The target, a ferrous iron transporter FeoA-like domain-containing protein from Planctomycetaceae, poses a problem of mixed chemistry. Its site combines an amino-terminal loop bearing tryptophan and arginine with aliphatic strand residues and several carboxylates. A binder must cover the nonpolar groups while finding partners for charges of both signs.

The target sequence is: MSSIWGRCDLNCVIPLDCLAPGESAQIVDVEGDTTFLTRLQEIGLNIGAQIRMVKAGSPCIVATGGHQVSLRTNELATVLVELKHG

The starting antibody Fv is: VH: EVQLVESGGGVVQPGRSLRLSCAASEFTFKYRDMHWVRQAPGKGLEWVALIGSNGGNKYYADSVKGRFTISRDNSKNTLYLQMNSLRAEDTAVYYCARDRPTRDPHSFGMDVWGQGTTVTVSS VL: EIVMTQSPAFMSATPGDKVNISCKASQDVSSYVNWYQQKPGEAAIFIIQEVSNLLPGISPRFSGSGYGTDFTLTINNIESEDAAYYFCLQTYDGTLTFGGGTKVEIK

The predicted pose of the binder on its target:
């Protein structure tokens, strides 16, 4: 029986810091001031980026573009990702 | 800055209809579930309705079920509330609110609220 | 439907006080209770999600506890800017329901 109550009925768009280790996702939205947005772009975490959660926590480690970055989770609460369907 | 701006409030007679709109800006509207919440003069908050990000899954408070319809147009970044068969007890400030996404299917929360639009149902 | 009962309806506090606001559910809602703050004439502010998780930017003077049917919002070292209405919200099943609210005034 499908859930009558709950989220993620069709698209699973969640904060980046909610990814479990080993999960892959694509960045679909980013909120924040200009300084934060510029920093994300500089390290390759812009909209469209393919990422993988390497180590959850604060700080977390994500893989993008062949390298890994370490970020505090409160900085990633405003970064939304779409989980990849296999 | 993320903004939600409600419009369409006014004074109407009981039994009439009114359509509220909520314009969203500075975030990707199509990825967010959305809510309507109301507050009668001098009273507490009352959740009214919730709509899923793709326009499906709609949920209503028992007090409005069958009379109100929540909808959205993701191409226009707009949330709607169609209110039919209005009653005096529907008099309130109506807020639209953006849901904060989580992994937990039960963990809903309204993280950004509009300023509200006032609906008065009076003869 | 699930009824959320808040107590007290009104309280007055002195700066520096520790304040507890109670919220009781008519049935088991697990941990799906949020807290909101609302100042007169303004939209509400989301302060705690799922019992105890503070939203970004919310003072750590706010904390929450509870499970099942009994929930508490605690404001430590209360300050004048904390004067507001406080509402609990359950999100467990079928609909979302707010508590009746608690008005907190600061002397």
């Amino acid at each position: 029986m499908s859930s009558i109550w709950g989220r993620c009925d069709l698209n699973c768009v969640i904060p980046l810091d909610c990814l479990a280790p080993g999960e892959s996702a694509q960045i679909v939205d980013v909120e924040g001031d200009t300084t934060f947005l510029t920093r994300l772009q500089e390290i390759g975490l812009n909209i469209g980026a393919q990422i993988r959660m390497v180590k959850a926590g604060s700080p977390c480690i994500v893989a993008t573009g062949g390298h890994q970055v370490s970020l505090r989770t409160n900085e990633l609460a405003t970064v939304l990702v779409e989980l990849k369907h296999g | 800055e993320v903004q939600l701006v409600e419009s369409g409030g006014g004074v109407v007679q009981p039994g009439r209809s009114l359509r509220l709109s909520c314009a969203a800006s500075e975030f990707t509207f199509k990825y967010r579930d959305m809510h309507w919440v109301r507050q009668a003069p001098g009273k507490g908050l009352e959740w009214v309705a919730l709509i899923g990000s793709n326009g499906g899954n709609k949920y209503y408070a028992d007090s409005v079920k069958g009379r109100f319809t929540i909808s959205r147009d993701n191409s226009k970044n707009t949330l709607y509330l169609q209110m039919n068969s209005l009653r005096a007890e529907d008099t309130a400030v109506y807020y639209c609110a953006r849901d904060r996404p989580t992994r937990d299917p039960h963990s809903f929360g309204m993280d950004v609220w509009g300023q509200g639009t006032t609906v008065t149902v009076s003869s | 439907e699930i009824v959320m009962t808040q107590s007290p309806a009104f309280m007055s506090a002195t700066p520096g006080d520790k304040v507890n606001i109670s919220c009781k559910a008519s049935q088991d809602v697990s941990s799906y209770v949020n807290w909101y703050q609302q100042k007169p004439g303004e939209a509400a502010i989301f302060i705690i999600q799922e019992v105890s998780n503070l939203l970004p930017g919310i003072s750590p003077r706010f904390s929450g506890s509870g499970y099942g049917t009994d929930f508490t919002l605690t404001i430590n070292n209360i300050e004048s800017e904390d004067a507001a209405y406080y509402f609990c919200l359950q999100t467990y099943d079928g609909t979302l329901t707010f508590g009746g609210g608690t008005k907190v005034e600061i002397k």

Residues are numbered sequentially along each chain, without an antibody numbering scheme. Every structure and effect described here is a prediction, and none rests on a binding measurement.

At the outset, heavy-chain CDR-H3 lies against target Arg7 and reaches Ile14, Pro15 and Cys18, while CDR-H1 meets target Val13, Val28, Asp29 and Glu31. Both chains surround target Trp5. Each variant is built on, and compared with, the current lead, initially this Fv.

## Variant 1: exchanges near target Arg7

Changing heavy-chain aspartate 33 to glutamate, heavy-chain arginine 100 to lysine and light-chain serine 31 to lysine makes predicted binding stronger. Heavy-chain Asp33 only grazes target Arg7, whereas the longer glutamate forms a salt bridge with it. Heavy-chain Lys100 keeps the backbone hydrogen bond to that arginine, and light-chain position 31 has no steady contact either way. The bridge is a plausible cause, though not isolated. All three substitutions enter the current lead.

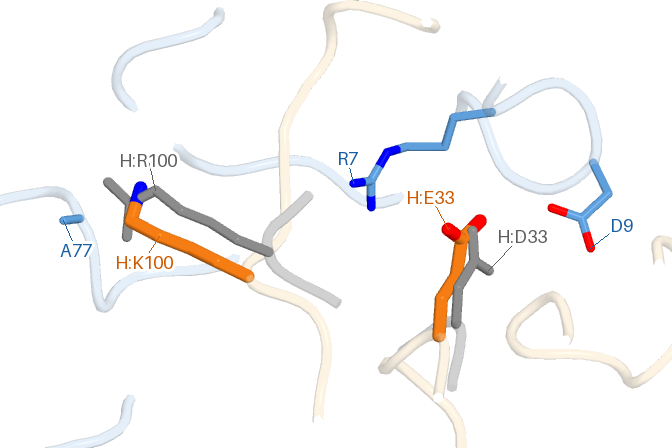
Heavy-chain aspartate 33 to glutamate and arginine 100 to lysine near target Arg7 and Asp9, with old side chains gray, new ones orange and target residues blue. Throughout, dashed lines are the polar contacts of just the one model drawn; the text follows the consensus of the predictions, so the two can differ.

## Variant 2: heavy-chain 31, 54 and 103, light-chain 93

Heavy-chain tyrosine 31 to phenylalanine, asparagine 54 to aspartate and arginine 103 to glycine, with light-chain aspartate 93 to methionine, rank far lower. Heavy-chain Arg103 packs against target Ile14 and Cys18, hydrogen-bonds to the Cys18 backbone and pairs with Glu23; glycine gives all this up. Heavy-chain Asp54 also approaches the like charge of target Asp9, and Phe31 loses contact with target Asp29. Lost anchoring and repulsion probably both contribute.

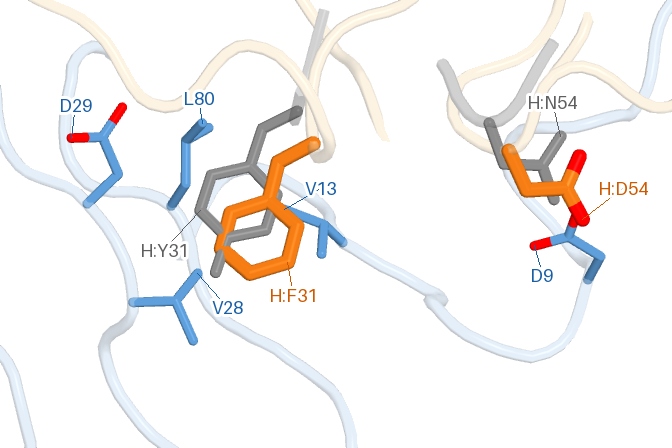
Heavy-chain tyrosine 31 to phenylalanine and asparagine 54 to aspartate, with target Asp9, Val13, Val28 and Asp29.

## Variant 3: heavy-chain 33 and 59, light-chain 92

The calculation disfavors heavy-chain glutamate 33 to tyrosine and tyrosine 59 to leucine, combined with light-chain tyrosine 92 to arginine. Heavy-chain Tyr33 rests against target Arg7 and hydrogen-bonds to Gly6 and Asp9, but cannot form the salt bridge. Heavy-chain Leu59 keeps nonpolar contact without the hydroxyl that bonds to target Gly6, and light-chain Arg92 loses the backbone bond to target Trp5. The new contacts apparently fail to compensate.

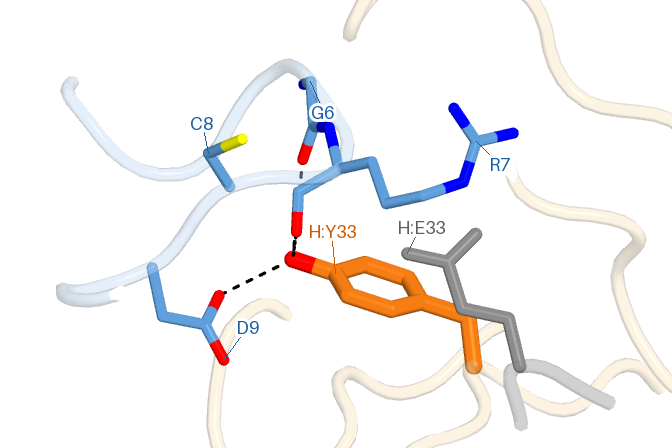
Heavy-chain glutamate 33 to tyrosine beside target Gly6, Arg7 and Asp9.

## Variant 4: heavy-chain 28 and 106, light-chain 92 and 93

Heavy-chain threonine 28 to asparagine and histidine 106 to tryptophan, plus light-chain tyrosine 92 to valine and aspartate 93 to isoleucine, come out far behind in the prediction. No reliable binding geometry emerges. In the current lead, heavy-chain Thr28 hydrogen-bonds to target Asp29 and the other three residues border target Trp5. Reshaping the tryptophan's surroundings may be costly, but the cause cannot be located.

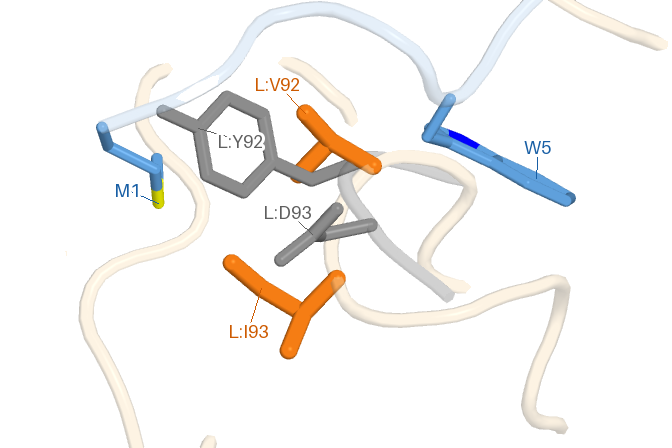
Light-chain tyrosine 92 to valine and aspartate 93 to isoleucine near target Met1 and Trp5, laid onto the earlier design's pose.

## Variant 5: heavy-chain 101, light-chain 92

With heavy-chain proline 101 to phenylalanine and light-chain tyrosine 92 to lysine, predicted binding is much weaker. The phenylalanine retains proline's contacts with target Pro15 and Leu80 and adds Ile14, while the lysine keeps the backbone bond to target Trp5 but leaves Met1. Elsewhere, heavy-chain Arg32 and Arg98 lose their salt bridges to target Glu31. A bulkier, less constrained residue may displace these neighbors.

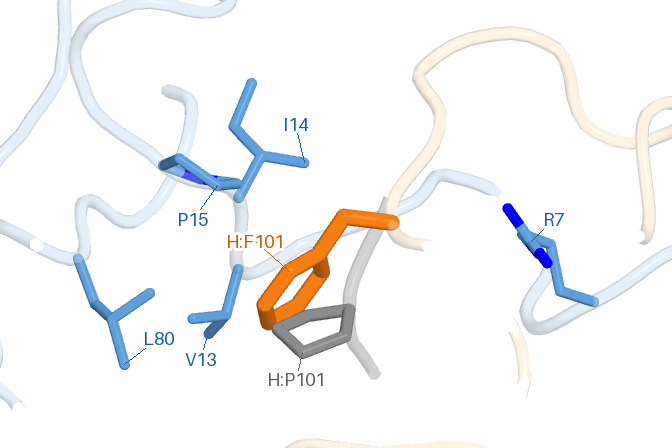
Heavy-chain proline 101 to phenylalanine among target Ile14, Pro15 and Leu80.

## Variant 6: heavy-chain 99, light-chain 96

Heavy-chain aspartate 99 to tyrosine with light-chain leucine 96 to valine ranks lower. The tyrosine merely brushes target Arg7, where aspartate forms a salt bridge, and the shorter valine no longer reaches target Trp5. The binder shifts, also losing the heavy-chain Tyr59 contact with the tryptophan. Either substitution could loosen the hold on this loop.

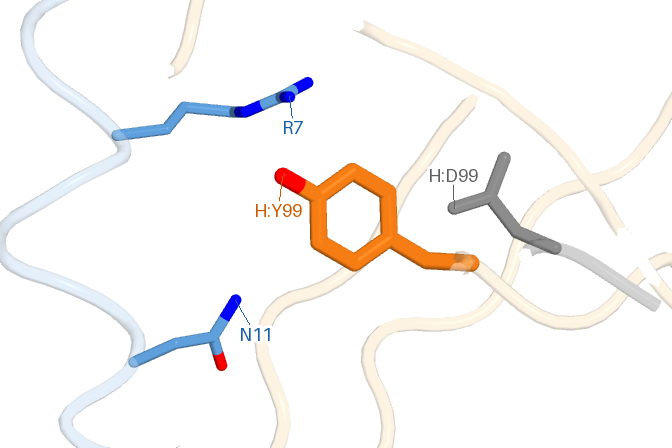
Heavy-chain aspartate 99 to tyrosine near target Arg7 and Asn11.

## Variant 7: heavy-chain 57 and 101

The pairing of heavy-chain asparagine 57 to proline and proline 101 to glutamate is strongly disfavored by the calculation, which cannot place the binder with confidence. Heavy-chain Asn57 scarcely meets the target, but proline there could distort CDR-H2. Glutamate would bring a charge to the nonpolar surface of target Pro15 and Leu80. Both explanations remain conjectures.

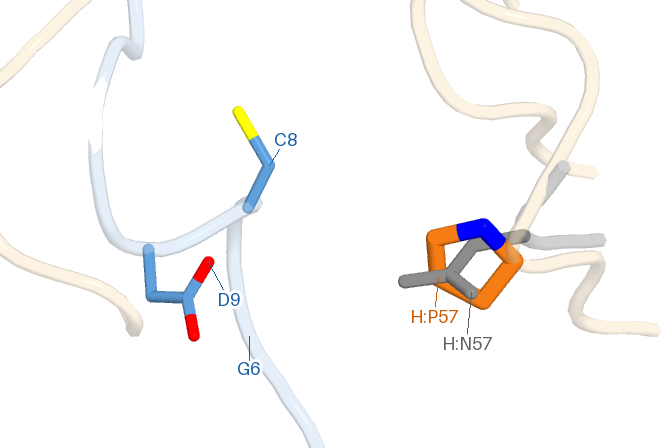
Heavy-chain asparagine 57 to proline near target Gly6 and Asp9.

## Variant 8: heavy-chain 31 and 52, light-chain 93 and 96

Predicted binding is far weaker after heavy-chain tyrosine 31 to methionine and glycine 52 to alanine, with light-chain aspartate 93 to asparagine and leucine 96 to phenylalanine. No dependable complex is obtained. The substitutions remove the ring lying on target Val13 and Val28 and enlarge a side chain already fitted against target Trp5. The other two positions have little contact to lose.

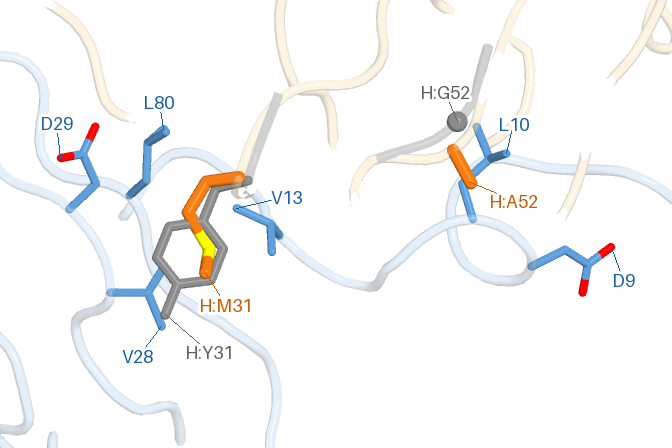
Heavy-chain tyrosine 31 to methionine and glycine 52 to alanine, with target Asp9, Val13, Val28 and Asp29.

## Variant 9: heavy-chain 57 and 108

Heavy-chain asparagine 57 to glutamine and phenylalanine 108 to tyrosine leave the ranking essentially unchanged. The longer amide gains a hydrogen bond to the target Gly6 backbone. The tyrosine stays against target Arg7 but leaves Trp5, to which light-chain Thr91 and Tyr92 also lose their backbone bonds. Gain and loss may cancel, and neither substitution is kept.

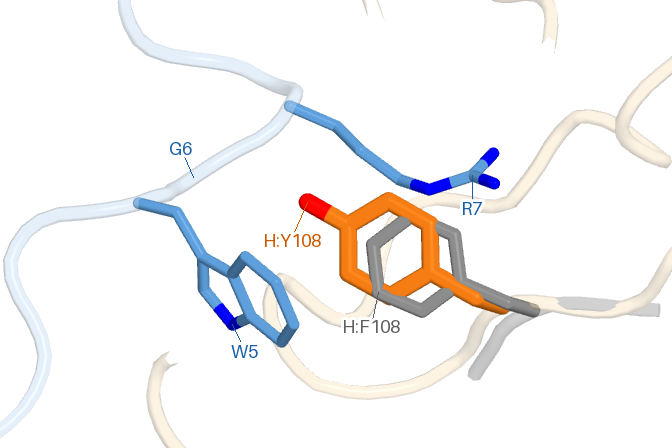
Heavy-chain phenylalanine 108 to tyrosine beside target Trp5, Gly6 and Arg7.

## Variant 10: heavy-chain 33 and 111

Heavy-chain glutamate 33 to aspartate, together with aspartate 111 to glutamate, comes out ahead in the prediction, and both join the current lead. The restored aspartate now forms the salt bridge to target Arg7, so glutamate's extra length is not required. Heavy-chain position 111 stays clear of the target, and light-chain Tyr92 loses contact with target Met1. The contacts do not explain the gain.

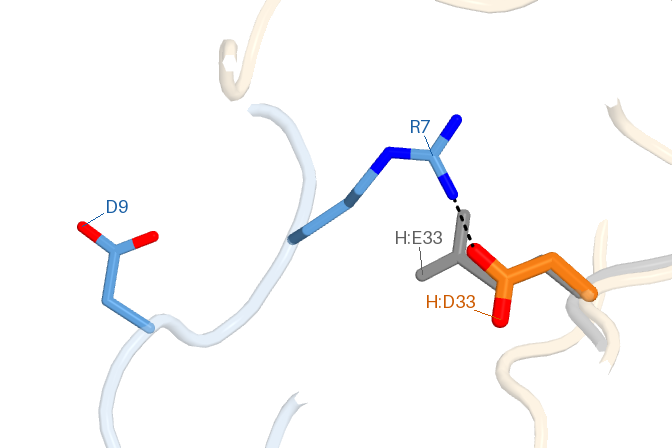
Heavy-chain glutamate 33 to aspartate near target Arg7 and Asp9.

## Variant 11: heavy-chain 28 and 103

Substituting heavy-chain threonine 28 to histidine and arginine 103 to valine ranks far lower, with no trustworthy pose. Valine offers neither the reach nor the charge with which arginine spans target Ile14, Cys18 and Glu23. This agrees with the glycine in variant 2, although replacing the hydrogen-bond partner of target Asp29 may also matter.

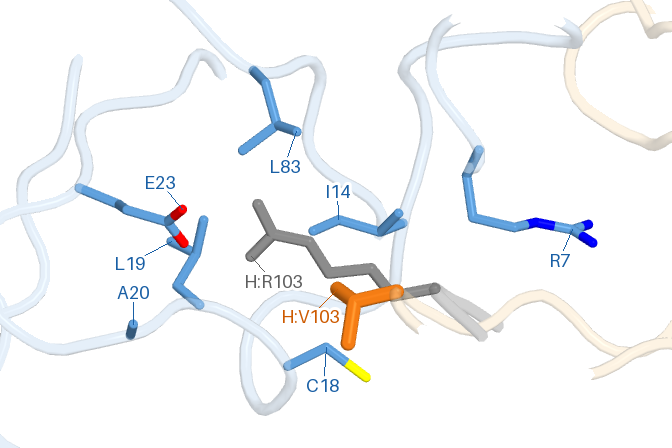
Heavy-chain arginine 103 to valine, with target Ile14, Cys18 and Glu23.

## Variant 12: heavy-chain 107, light-chain 91

Heavy-chain serine 107 to glycine and light-chain threonine 91 to alanine weaken predicted binding. Glycine preserves the backbone hydrogen bond to target Arg7, but alanine loses the one to target Trp5. Since alanine has the same backbone groups as threonine, the loss suggests that these side chains help position the loops.

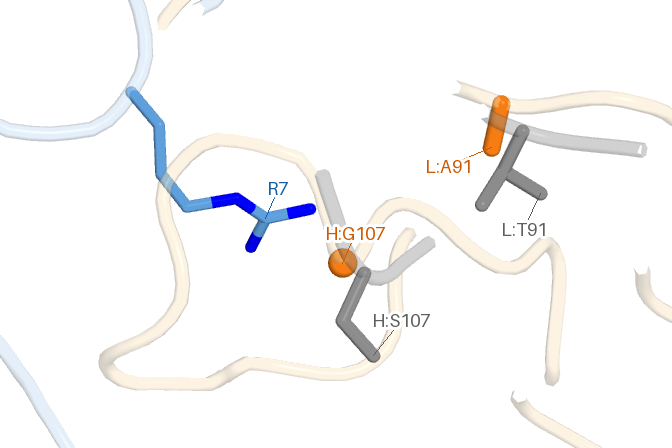
Heavy-chain serine 107 to glycine and light-chain threonine 91 to alanine, with target Arg7.

## Variant 13: heavy-chain 100 and 102, light-chain 93

The calculation heavily disfavors heavy-chain lysine 100 to tryptophan and threonine 102 to tyrosine, with light-chain aspartate 93 to alanine. The complex is too uncertain for contacts to be assigned. Heavy-chain Lys100 bonds to target Arg7 through its backbone, and Thr102 sits close to target Arg7, Ile14 and Pro15. Large rings may crowd this stretch of CDR-H3.

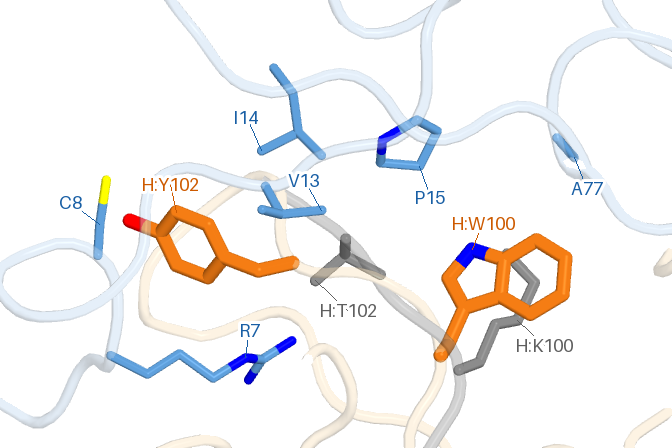
Heavy-chain lysine 100 to tryptophan and threonine 102 to tyrosine near target Arg7, Ile14 and Pro15.

## Variant 14: heavy-chain 31, light-chain 92

Heavy-chain tyrosine 31 to arginine and light-chain tyrosine 92 to arginine fall well behind in the prediction. The heavy-chain arginine keeps target Val28 and gains a salt bridge to Glu82, but abandons Val13 and Asp29; heavy-chain Pro101 also leaves target Pro15. Light-chain position 92 only skims target Trp5 before and after. An exposed ion pair seems a poor exchange for aromatic packing.

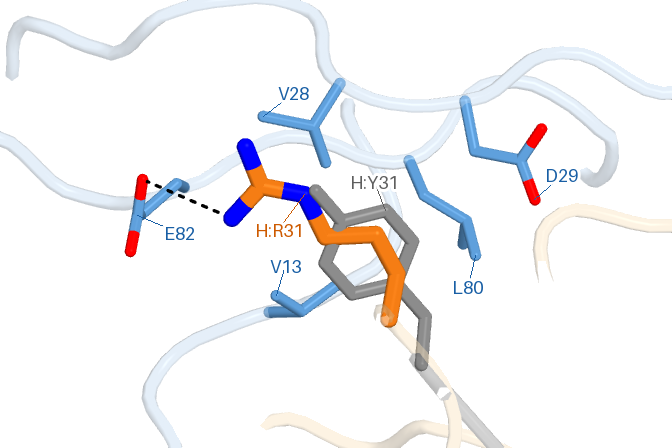
Heavy-chain tyrosine 31 to arginine, with target Val13, Val28, Asp29 and Glu82.

## Variant 15: heavy-chain 31, 32 and 59, light-chain 92

Heavy-chain tyrosine 31 to leucine, arginine 32 to proline and tyrosine 59 to arginine, plus light-chain tyrosine 92 to valine, rank much lower and yield no credible arrangement. Proline cannot replace the salt bridge to target Glu31 and may bend CDR-H1. The rings covering target Val13, Val28 and Trp5 disappear as well, so no single cause stands out.

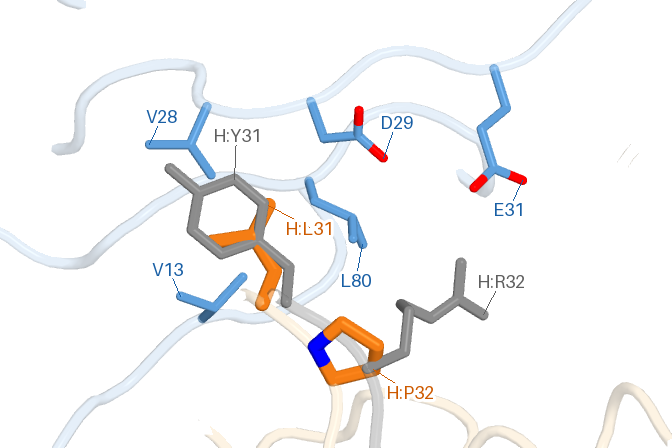
Heavy-chain tyrosine 31 to leucine and arginine 32 to proline near target Val13, Val28 and Glu31.

## Variant 16: heavy-chain 33 and 52, light-chain 30 and 93

The calculation favors heavy-chain aspartate 33 to glutamate and glycine 52 to leucine, with light-chain serine 30 to arginine and aspartate 93 to serine. The salt bridge to target Arg7 persists, leucine lightly touches target Gly6 and Arg7, and heavy-chain Tyr59 gains hydrogen bonds to the target Ile4 and Gly6 backbone. The light-chain contacts hardly change. A better-seated target loop may explain the result, and all four substitutions pass into the current lead.

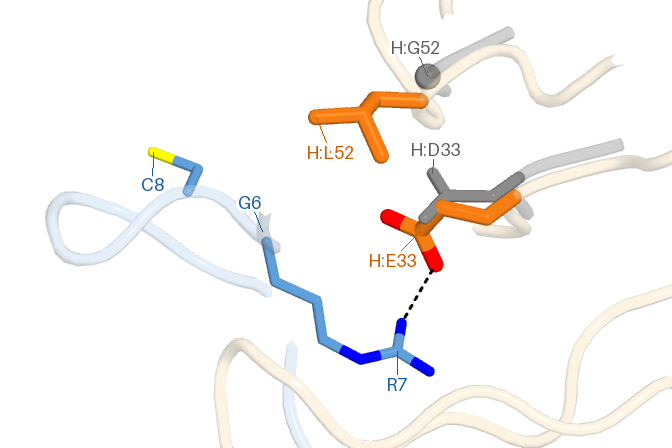
Heavy-chain aspartate 33 to glutamate and glycine 52 to leucine beside target Gly6 and Arg7.

## Variant 17: heavy-chain 101, 105 and 108

Predicted binding becomes much weaker with heavy-chain proline 101 to methionine, proline 105 to arginine and phenylalanine 108 to glutamine. Methionine still covers target Pro15 and Leu80, but arginine loses proline's backbone bond to target Arg7, and glutamine gives up the ring's packing along target Trp5, Gly6 and Arg7. The binder moves, and the heavy-chain Tyr59 hydrogen bonds break. The prolines may be needed to shape CDR-H3.

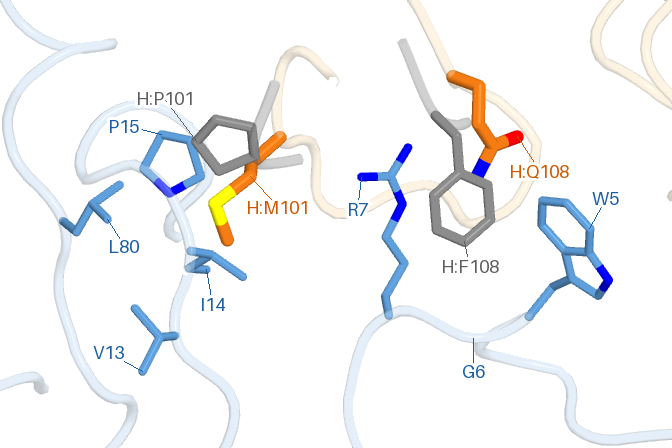
Heavy-chain proline 101 to methionine and phenylalanine 108 to glutamine, with target Trp5, Arg7, Pro15 and Leu80.

## What the target asks of a binder

Variant 16 is the best design overall and ranks far higher than the start, with a moderately confident predicted interface. It carries heavy-chain Glu33, Leu52, Lys100 and Glu111 and light-chain Arg30, Lys31 and Ser93.

Its sequence is: VH: EVQLVESGGGVVQPGRSLRLSCAASEFTFKYREMHWVRQAPGKGLEWVALILSNGGNKYYADSVKGRFTISRDNSKNTLYLQMNSLRAEDTAVYYCARDKPTRDPHSFGMEVWGQGTTVTVSS VL: EIVMTQSPAFMSATPGDKVNISCKASQDVRKYVNWYQQKPGEAAIFIIQEVSNLLPGISPRFSGSGYGTDFTLTINNIESEDAAYYFCLQTYSGTLTFGGGTKVEIK

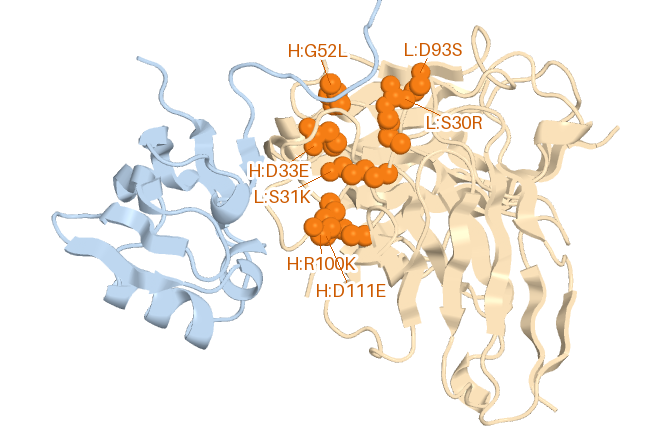
The final complex, with the target pale blue, the binder pale orange and side chains that differ from the start as orange spheres.

Because substitutions always come in groups, individual preferences are inferences. The predictions favor surrounding target Arg7 with carboxylates, aspartate or glutamate at heavy-chain 33 and aspartate at 99, and with backbone hydrogen bonds from heavy-chain 100, 105 and 107. Around target Trp5 they favor the nonpolar surfaces of heavy-chain Leu50, Tyr59 and Phe108 and light-chain Leu96, supported by backbone bonds from light-chain Thr91 and Tyr92.

On the remaining surface, they favor heavy-chain Tyr31 over target Val13 and Val28, a compact heavy-chain Pro101 against target Pro15 and Leu80, and the hydrogen bond of heavy-chain Thr28 to target Asp29. Heavy-chain arginines suit the carboxylates, with 32 and 98 facing target Glu31 and 103 reaching target Glu23. The calculation disfavors variants that remove these charge pairs, put an acid near target Asp9, replace the CDR-H3 prolines or add large rings to that loop. The favored variants preserve this core, making conservative exchanges within it and larger changes only at its margins.